The target is a bacterial nucleotidyltransferase domain-containing protein.

Target sequence: MTAPVKQIDIKPEELQAVRKILEKHVPEFDVCAFGSRVQWKASRTSDLDLVVMTDKPLSLLQLIDLKEDFSNSDLSFKVDLVDWGATSENFKKIIEKQAVLIHKGNSK

Starting nanobody, numbered sequentially along the chain: DVQLQASGGGSVQAGGSLRLSCVASQNISIRFALGWYRQVPGSQRERVALINRQQKDYAGSVEGRFTISRDNAKNSIYLQMNNLKPEDSAVYYCRALYTRDYWGQGTQVTVSS

Predicted complex (target, then binder):
């Protein structure tokens, strides 16, 4: 029997809360974590950096609704959202090296 | 945290123009979603205009008459309101949303026929 391998530095209940918000607003997209929470360099209050794996940028309304639910959540940390479709190629390369899938997009 | 100060409201006759301003107490990152909302007493606050780095969005009732803009150097967002109508009368609130949600105190716009 193997112990679960922890891939992201947040509590399981926090991850579940994050996934619920993602499923509500961006169910069709893969979402990955990157940054300090996947590099194990985070403090308790470090941001959770997420990237929504879009082809084209999210609409402004969709982005605002998603940000709003995170800002109203009881999470102990802030969530910093990156839109893949609006991201520079250099930053995409950085994210790809770190990315940990936390939400699998639903097929169409 | 961030405090937003809205100003520029006032009374104007129908067909007139006003320019609303909202100044943030701290640097507004390019990553903020910014907006103007309005509220008539007894009603829910409604979206008027939104802006982020790449996009603007307007309520249908104001499209073509209102223009949202931002000045990052002044930590400010603006709403240029042209061809005002009596139904535009409301308290106008600015909003800045990133990881937290910040609201200004509002500025009254009154449009008389």
């Amino acid at each position: 029997m193997t112990a679960p391998v922890k891939q992201i530095d947040i509590k399981p209940e926090e991850l579940q809360a994050v996934r619920k918000i993602l499923e509500k607003h961006v169910p069709e997209f893969d979402v990955c974590a990157f940054g300090s929470r996947v590099q194990w360099k985070a403090s308790r209050t470090s941001d959770l950096d997420l990237v929504v794996m879009t082809d084209k940028p999210l609409s402004l309304l969709q982005l605002i609704d998603l940000k709003e639910d995170f800002s109203n959540s009881d999470l102990s940390f802030k969530v910093d959202l990156v839109d893949w479709g609006a991201t520079s190629e250099n930053f995409k390369k950085i994210i790809e090296k770190q990315a940990v899938l936390i939400h699998k997009g639903n097929s169409k | 945290d961030v405090q937003l100060q809205a100003s520029g409201g006032g009374s104007v006759q129908a067909g007139g123009s006003l320019r609303l301003s909202c100044v943030a107490s701290q640097n507004i990152s390019i990553r903020f979603a910014l907006g103007w909302y309005r509220q008539v007493p007894g009603s829910q606050r409604e979206r008027v205009a939104l802006i982020n780095r790449q996009q603007k969005d307007y309520a249908g009732s104001v499209e073509g008459r209102f223009t949202i803009s931002r000045d990052n150097a002044k930590n400010s967002i603006y709403l240029q309101m042209n061809n005002l109508k009596p139904e535009d009368s409301a308290v106008y609130y600015c909003r800045a949303l990133y990881t937290r949600d910040y609201w200004g105190q509002g500025t009254q716009v009154t449009v008389s026929s």

Nothing here is measured; all structures and binding effects are computed predictions.

Problem. The binder's Leu50, in CDR2, rests on Leu60 and Ile64 of a target helix. Does the L50Y variant bind better or worse?

Solution. Far worse; predicted binding collapses, and no reliable pose emerges. Tyrosine may be too large to fit against this helix.

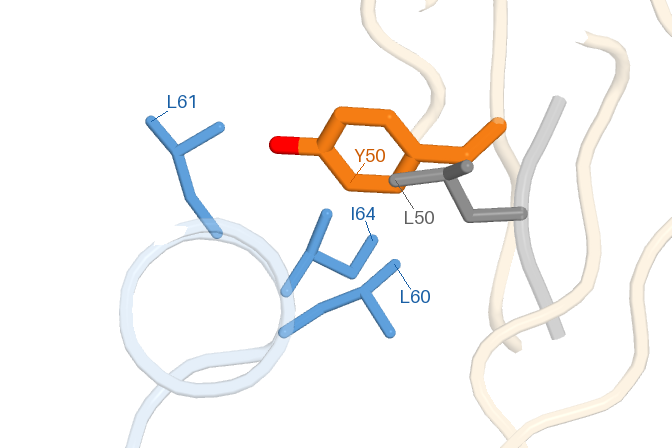
L50Y beside target Leu60, Leu61 and Ile64, with the old side chain gray, the new orange and target residues blue. Here and below, any dashes link polar atoms that lie close in one sampled model; only those that persist from model to model count as bonds in the text.

Problem. The binder's Asn52, also in CDR2, touches target Leu60. What is the effect of N52Y?

Solution. Neutral, by prediction. Tyr52 adds target Leu63, but binder Leu50 loses target Ile64, so gain and loss may cancel. The starting sequence remains the working design.

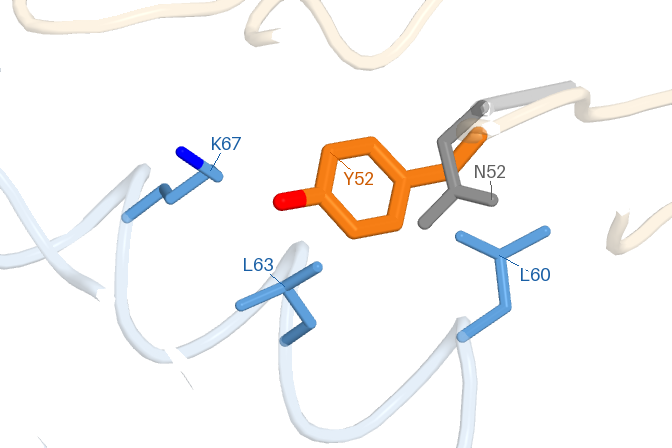
N52Y near target Leu60, Leu63 and Lys67.

Problem. Binder Leu50 lies on the helix, while in CDR3 Tyr98 hydrogen-bonds to target Asp80 and Thr99 touches target Lys78. Would L50G, Y98F and T99Y together bind better or worse?

Solution. Much worse than the working design, in the model. Phenylalanine lacks tyrosine's hydroxyl and glycine has no side chain to pack, but the pose is uncertain and no swap can be singled out.

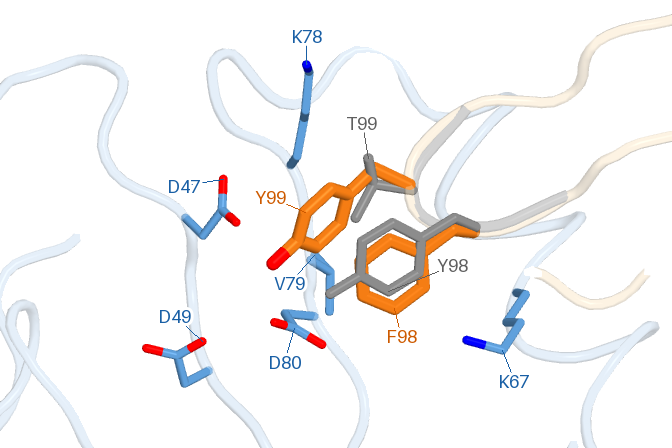
T99Y and Y98F, overlaid on the earlier pose, near target Lys78 and Asp80.

Problem. Leu97, in CDR3, nestles among target Ile64, Lys67 and Glu68. Is L97F likely to reinforce the interaction?

Solution. No, it is predicted to undermine it badly, leaving no convincing pose. The space may be too tight for a rigid ring.

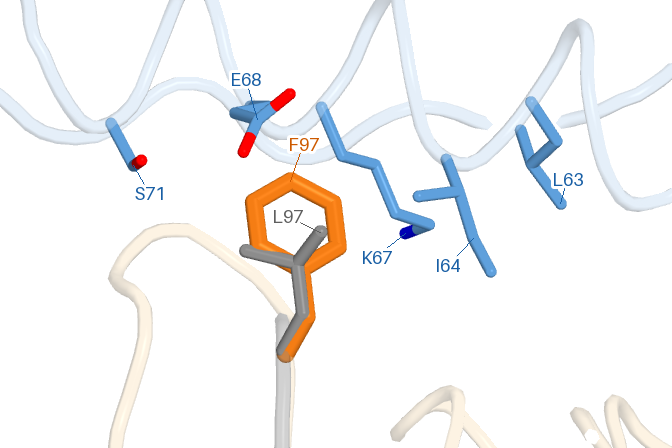
L97F, overlaid on the earlier pose, near target Ile64, Lys67 and Glu68.

Problem. This round pairs L97R, at that same site, with Q54T in CDR2, where Gln54 touches target Ala86. Does binding rise or fall?

Solution. Predicted binding falls steeply, and the binder cannot be placed reliably. Both variants that replace Leu97 fare poorly, suggesting that leucine fits closely, though Q54T may contribute here.

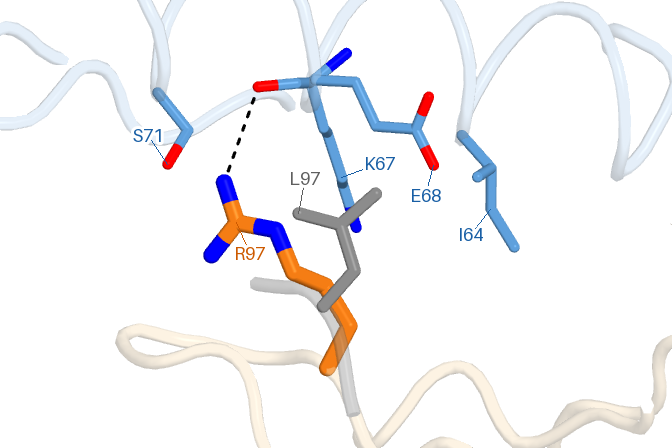
L97R among target Ile64, Lys67, Glu68 and Ser71.

Problem. Return to binder Leu50, against target Leu60 and Ile64. What is the effect of L50N?

Solution. Strongly positive in the prediction, and L50N enters the working design. Asn50 keeps the same partners, so its own contacts do not explain the gain. Elsewhere, binder Arg31 gains a backbone hydrogen bond to target Lys67, and binder Asp57 and Thr99 reach target Leu61 and Asp80, respectively. Perhaps the loops settle differently.

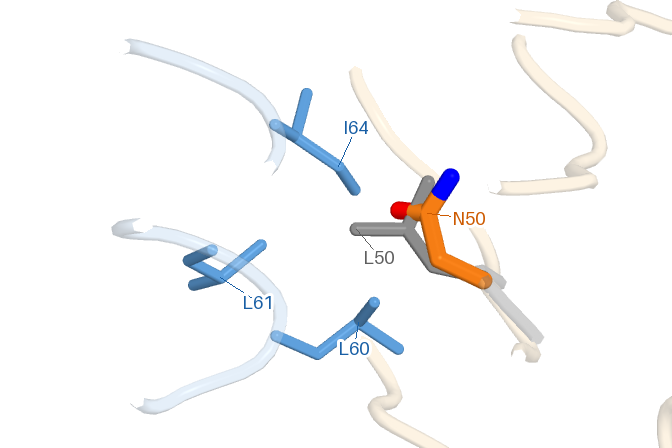
L50N beside target Leu60, Leu61 and Ile64.

Problem. N50Q lengthens the binder's amide side chain over target Leu60 and Ile64 by one carbon. Would it bind better or worse?

Solution. Far worse than the working design, as computed, with no dependable pose. Since the chemistry is so similar, shape probably matters here.

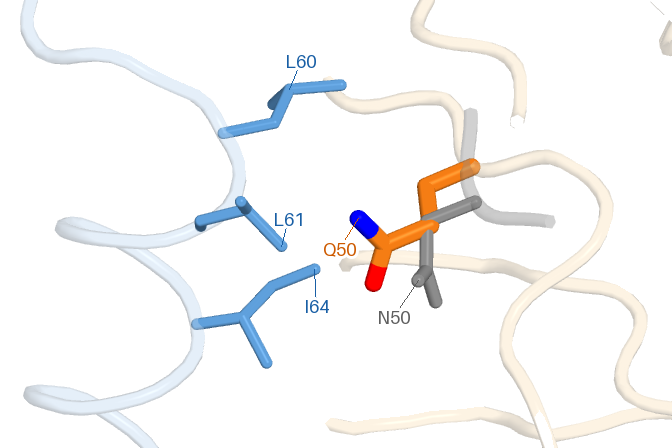
N50Q beside target Leu60, Leu61 and Ile64.

Problem. In CDR2, Ile51 grazes target Leu60, Asn52 rests against it, and Gln54 meets target Ala86. Are I51L, N52V and Q54V likely to reinforce binding?

Solution. No, the prediction is a large loss, without a trustworthy pose. The branched valines might distort the loop, but the swaps cannot be separated.

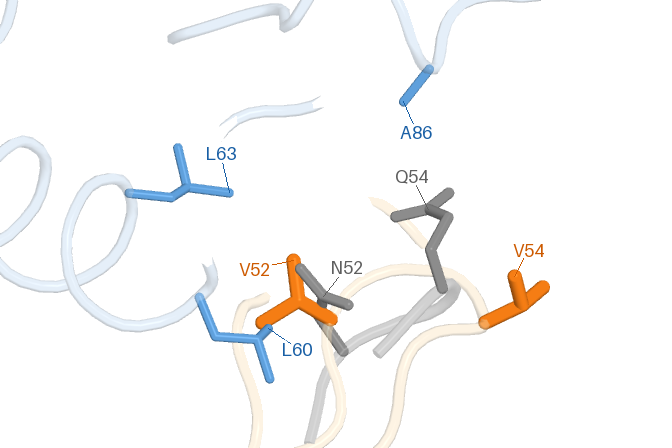
N52V and Q54V near target Leu60, Leu63 and Ala86.

Problem. Ala33, in CDR1, touches target Ile64. Does the A33I variant bind better or worse than the working design?

Solution. Better; predicted binding improves, and the swap is kept. Ile33 spans target Leu60, Leu63, Ile64 and Lys67, probably filling space that alanine leaves empty. Binder Asp57 reaches target Leu60 and the backbone of binder Asp101 bonds to target Ser71, although binder Arg31 loses its backbone bond to target Lys67.

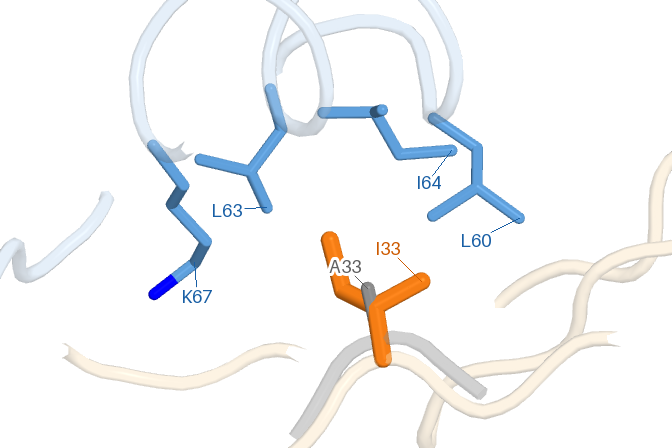
A33I against target Leu60, Leu63, Ile64 and Lys67.

Problem. Arg31, in CDR1, forms a salt bridge with target Asp80. What is the effect of R31I?

Solution. Strongly negative, by prediction. Ile31 makes no lasting contact with the target, presumably because a short, uncharged side chain can neither reach nor pair with that acidic strand.

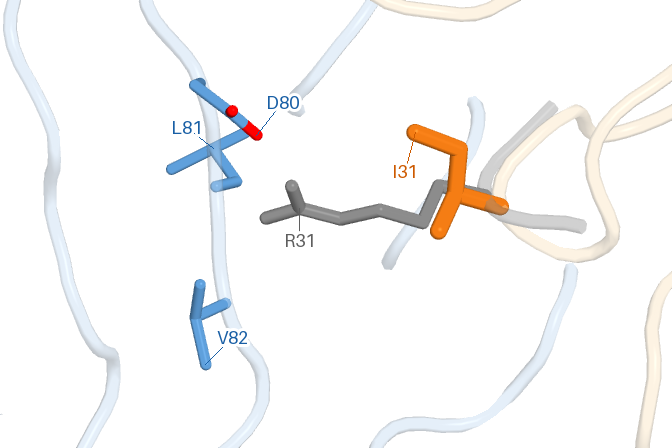
R31I near target Asp80, Leu81 and Val82.

Problem. On the binder, Asn52 touches target Leu60, Arg53 has no regular partner, and Tyr98 hydrogen-bonds to target Asp80. Would N52Y, R53S and Y98R together bind better or worse?

Solution. Better than the working design in the model, and all three are carried forward. Tyr52 covers target Leu60 and Leu63, Ser53 hydrogen-bonds to the backbone of target Ala86, and Arg98 forms a salt bridge with target Asp80. Binder Arg31 adds target Val82 and Phe91, while some contacts with target Leu60 and Leu61 lapse. N52Y alone is neutral in its earlier setting, so the gain probably depends on its companions or on the swaps kept since.

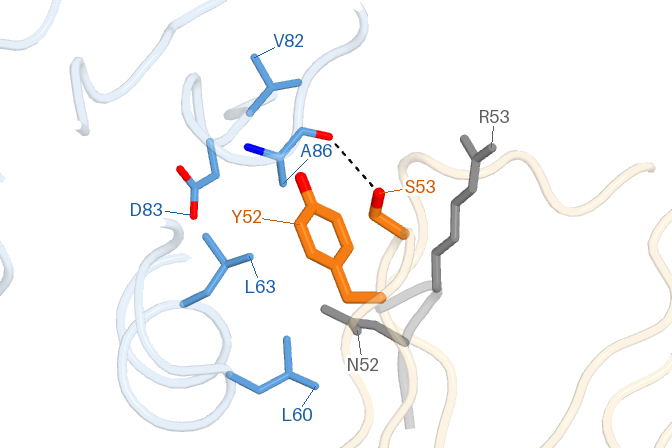
N52Y and R53S near target Leu60, Leu63 and Ala86.

Problem. In CDR3, Arg95 pairs with target Glu68, Arg98 pairs with target Asp80, and Thr99 lies along target Lys78, Val79 and Asp80. Are R95M, R98L and T99M likely to reinforce the interaction?

Solution. No, they are predicted to weaken it severely, and no clear pose remains. The likely cost is the salt bridges, which nonpolar side chains cannot form.

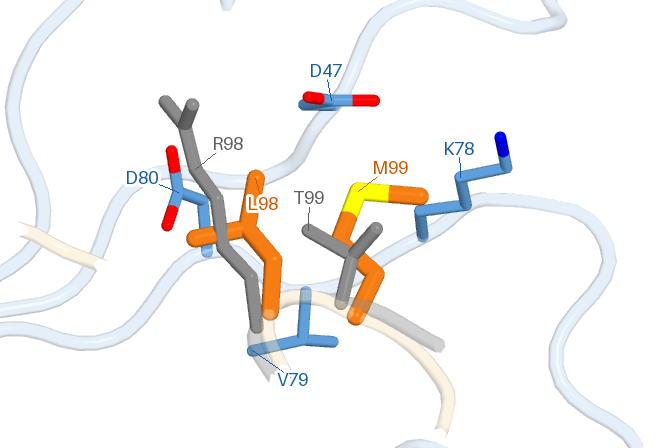
T99M and R98L, overlaid on the earlier pose, near target Lys78, Val79 and Asp80.

Problem. Ile30, in CDR1, makes no consistent contact, and binder Asn50 now rests only on target Ile64. With I30F and N50L, is binding better or worse?

Solution. Better; predicted binding improves, and both join the working design. Phe30 meets target Phe91, Leu50 covers target Leu60 and Ile64, and binder Arg31 packs against target Asp80. Given asparagine's earlier advantage over leucine, either the new aromatic contact drives the gain or the changed surroundings now suit leucine; this round cannot tell us which.

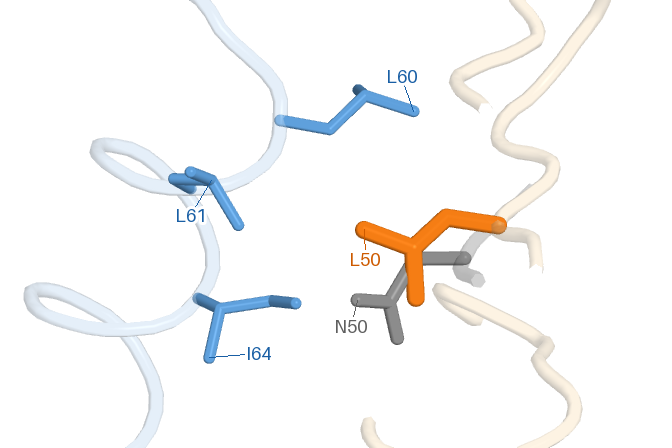
N50L beside target Leu60, Leu61 and Ile64.

Problem. Binder Tyr52 now touches target Leu60, Leu63, Asp83 and Ala86, hydrogen-bonding to the Asp83 backbone. Asp57, in CDR2, leans on target Leu60. What is the effect of Y52F with D57S?

Solution. Strongly negative, as modelled. Phe52 keeps only the leucines, and Ser57 merely brushes target Leu60 and Leu61. Binder Phe30 loses target Phe91, and binder Ser53 loses its bond to target Ala86. The tyrosine hydroxyl may anchor this edge, though D57S could share the blame.

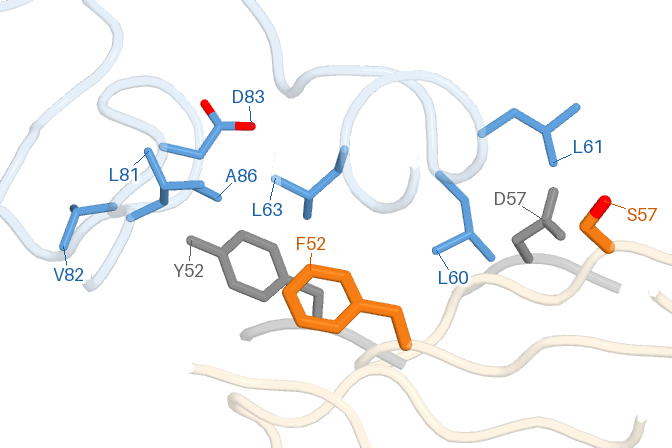
Y52F and D57S near target Leu60, Leu61, Leu63 and Asp83.

Problem. Binder Thr99 lies along target Lys78 to Asp80, its backbone bonded to target Ser71. Binder Arg100 sits against the like-charged target Lys78. Would T99D with R100N bind better or worse?

Solution. Neither; the prediction is about the same, and the swaps are not kept. Asn100 hydrogen-bonds to target Lys78, but Asp99 lands beside target Asp47, perhaps trading one repulsion for another.

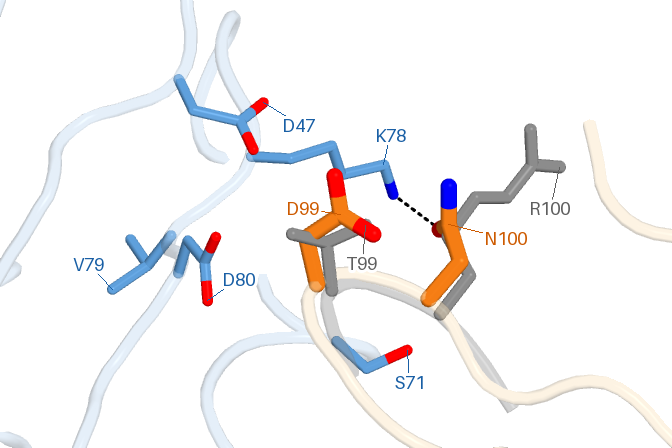
T99D and R100N near target Asp47, Lys78 and Asp80.

Problem. Binder Ile33 sits on the helix, Tyr52 bonds to the backbone of target Asp83, and Gln55, in CDR2, to that of target Leu58. Are I33V, Y52H and Q55R likely to reinforce binding?

Solution. No, they are expected to weaken it. Val33 and Arg55 keep the old partners, with Arg55 adding target Pro57, but His52 loses target Asp83 and Ala86. Binder Phe30 again loses its contact and Ser53 its hydrogen bond, which points to the missing tyrosine without proving it responsible.

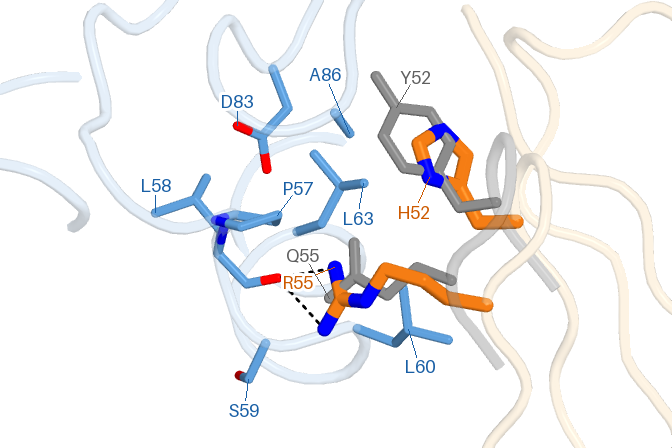
Y52H and Q55R near target Pro57, Leu58, Leu60 and Asp83.

Problem. Binder Leu50 covers target Leu60 and Ile64. Does the L50H variant bind better or worse?

Solution. Neither; predicted binding is about the same, and leucine stays. His50 holds target Ile64 but not Leu60, suggesting that the latter contact is dispensable here.

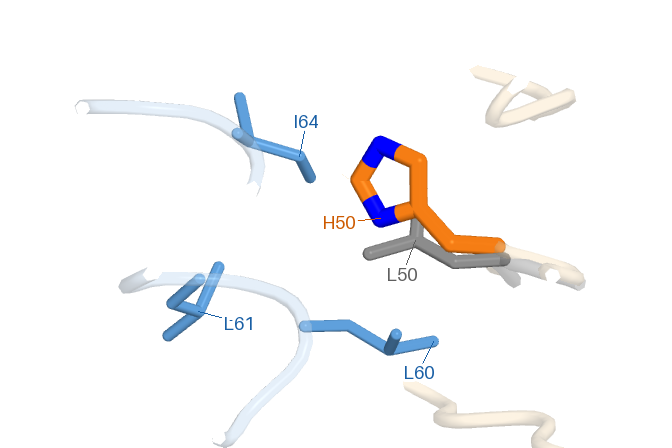
L50H beside target Leu60, Leu61 and Ile64.

Problem. On the binder, Phe30 meets target Phe91, Ile51 skims target Leu60, and Arg95 pairs with target Glu68. What is the effect of F30M, I51M and R95Q?

Solution. Strongly negative, by prediction. Met30 finds no stable partner, Met51 still skims target Leu60, and Gln95 scarcely reaches target Glu68. Losing the salt bridge, the aromatic contact or both is the likely cause.

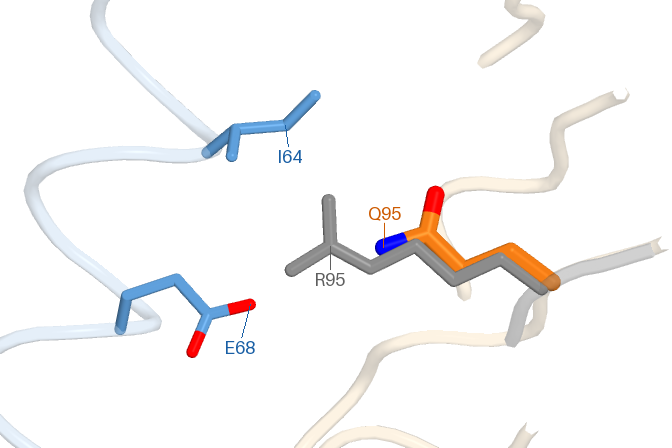
R95Q near target Ile64 and Glu68.

The best design overall carries I30F, A33I, N52Y, R53S and Y98R, with position 50 back to leucine. It has a confidently modelled interface and is predicted to bind far better than the start.

Final sequence: DVQLQASGGGSVQAGGSLRLSCVASQNISFRFILGWYRQVPGSQRERVALIYSQQKDYAGSVEGRFTISRDNAKNSIYLQMNNLKPEDSAVYYCRALRTRDYWGQGTQVTVSS

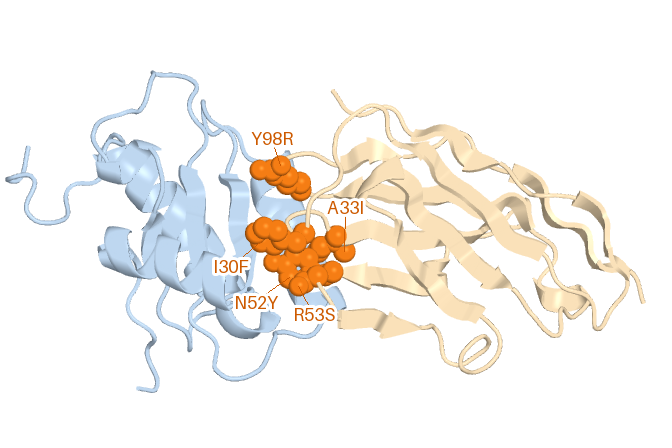
The final complex, target pale blue and binder pale orange, with side chains that differ from the start as orange spheres.

What, then, does this target want? Along its helix, from Leu60 to Lys67, the predictions favor well-fitted nonpolar side chains, notably binder Ile33 and Leu97. Binder position 50 depends on context: leucine, asparagine and histidine each serve in some setting, while tyrosine and glutamine fare badly.

Opposite the target's acids, the predictions favor binder arginines: Arg31 for target Asp49 and Asp80, Arg98 for target Asp80, and Arg95 for target Glu68. They also favor binder Phe30 against target Phe91, and hydroxyl-bearing Tyr52 and Ser53 against the target backbone at Asp83 and Ala86. Among these, only Arg31 is supported by a swap made alone.

The predictions argue against removing those charges or the Tyr52 hydroxyl, and against enlarging binder Leu97.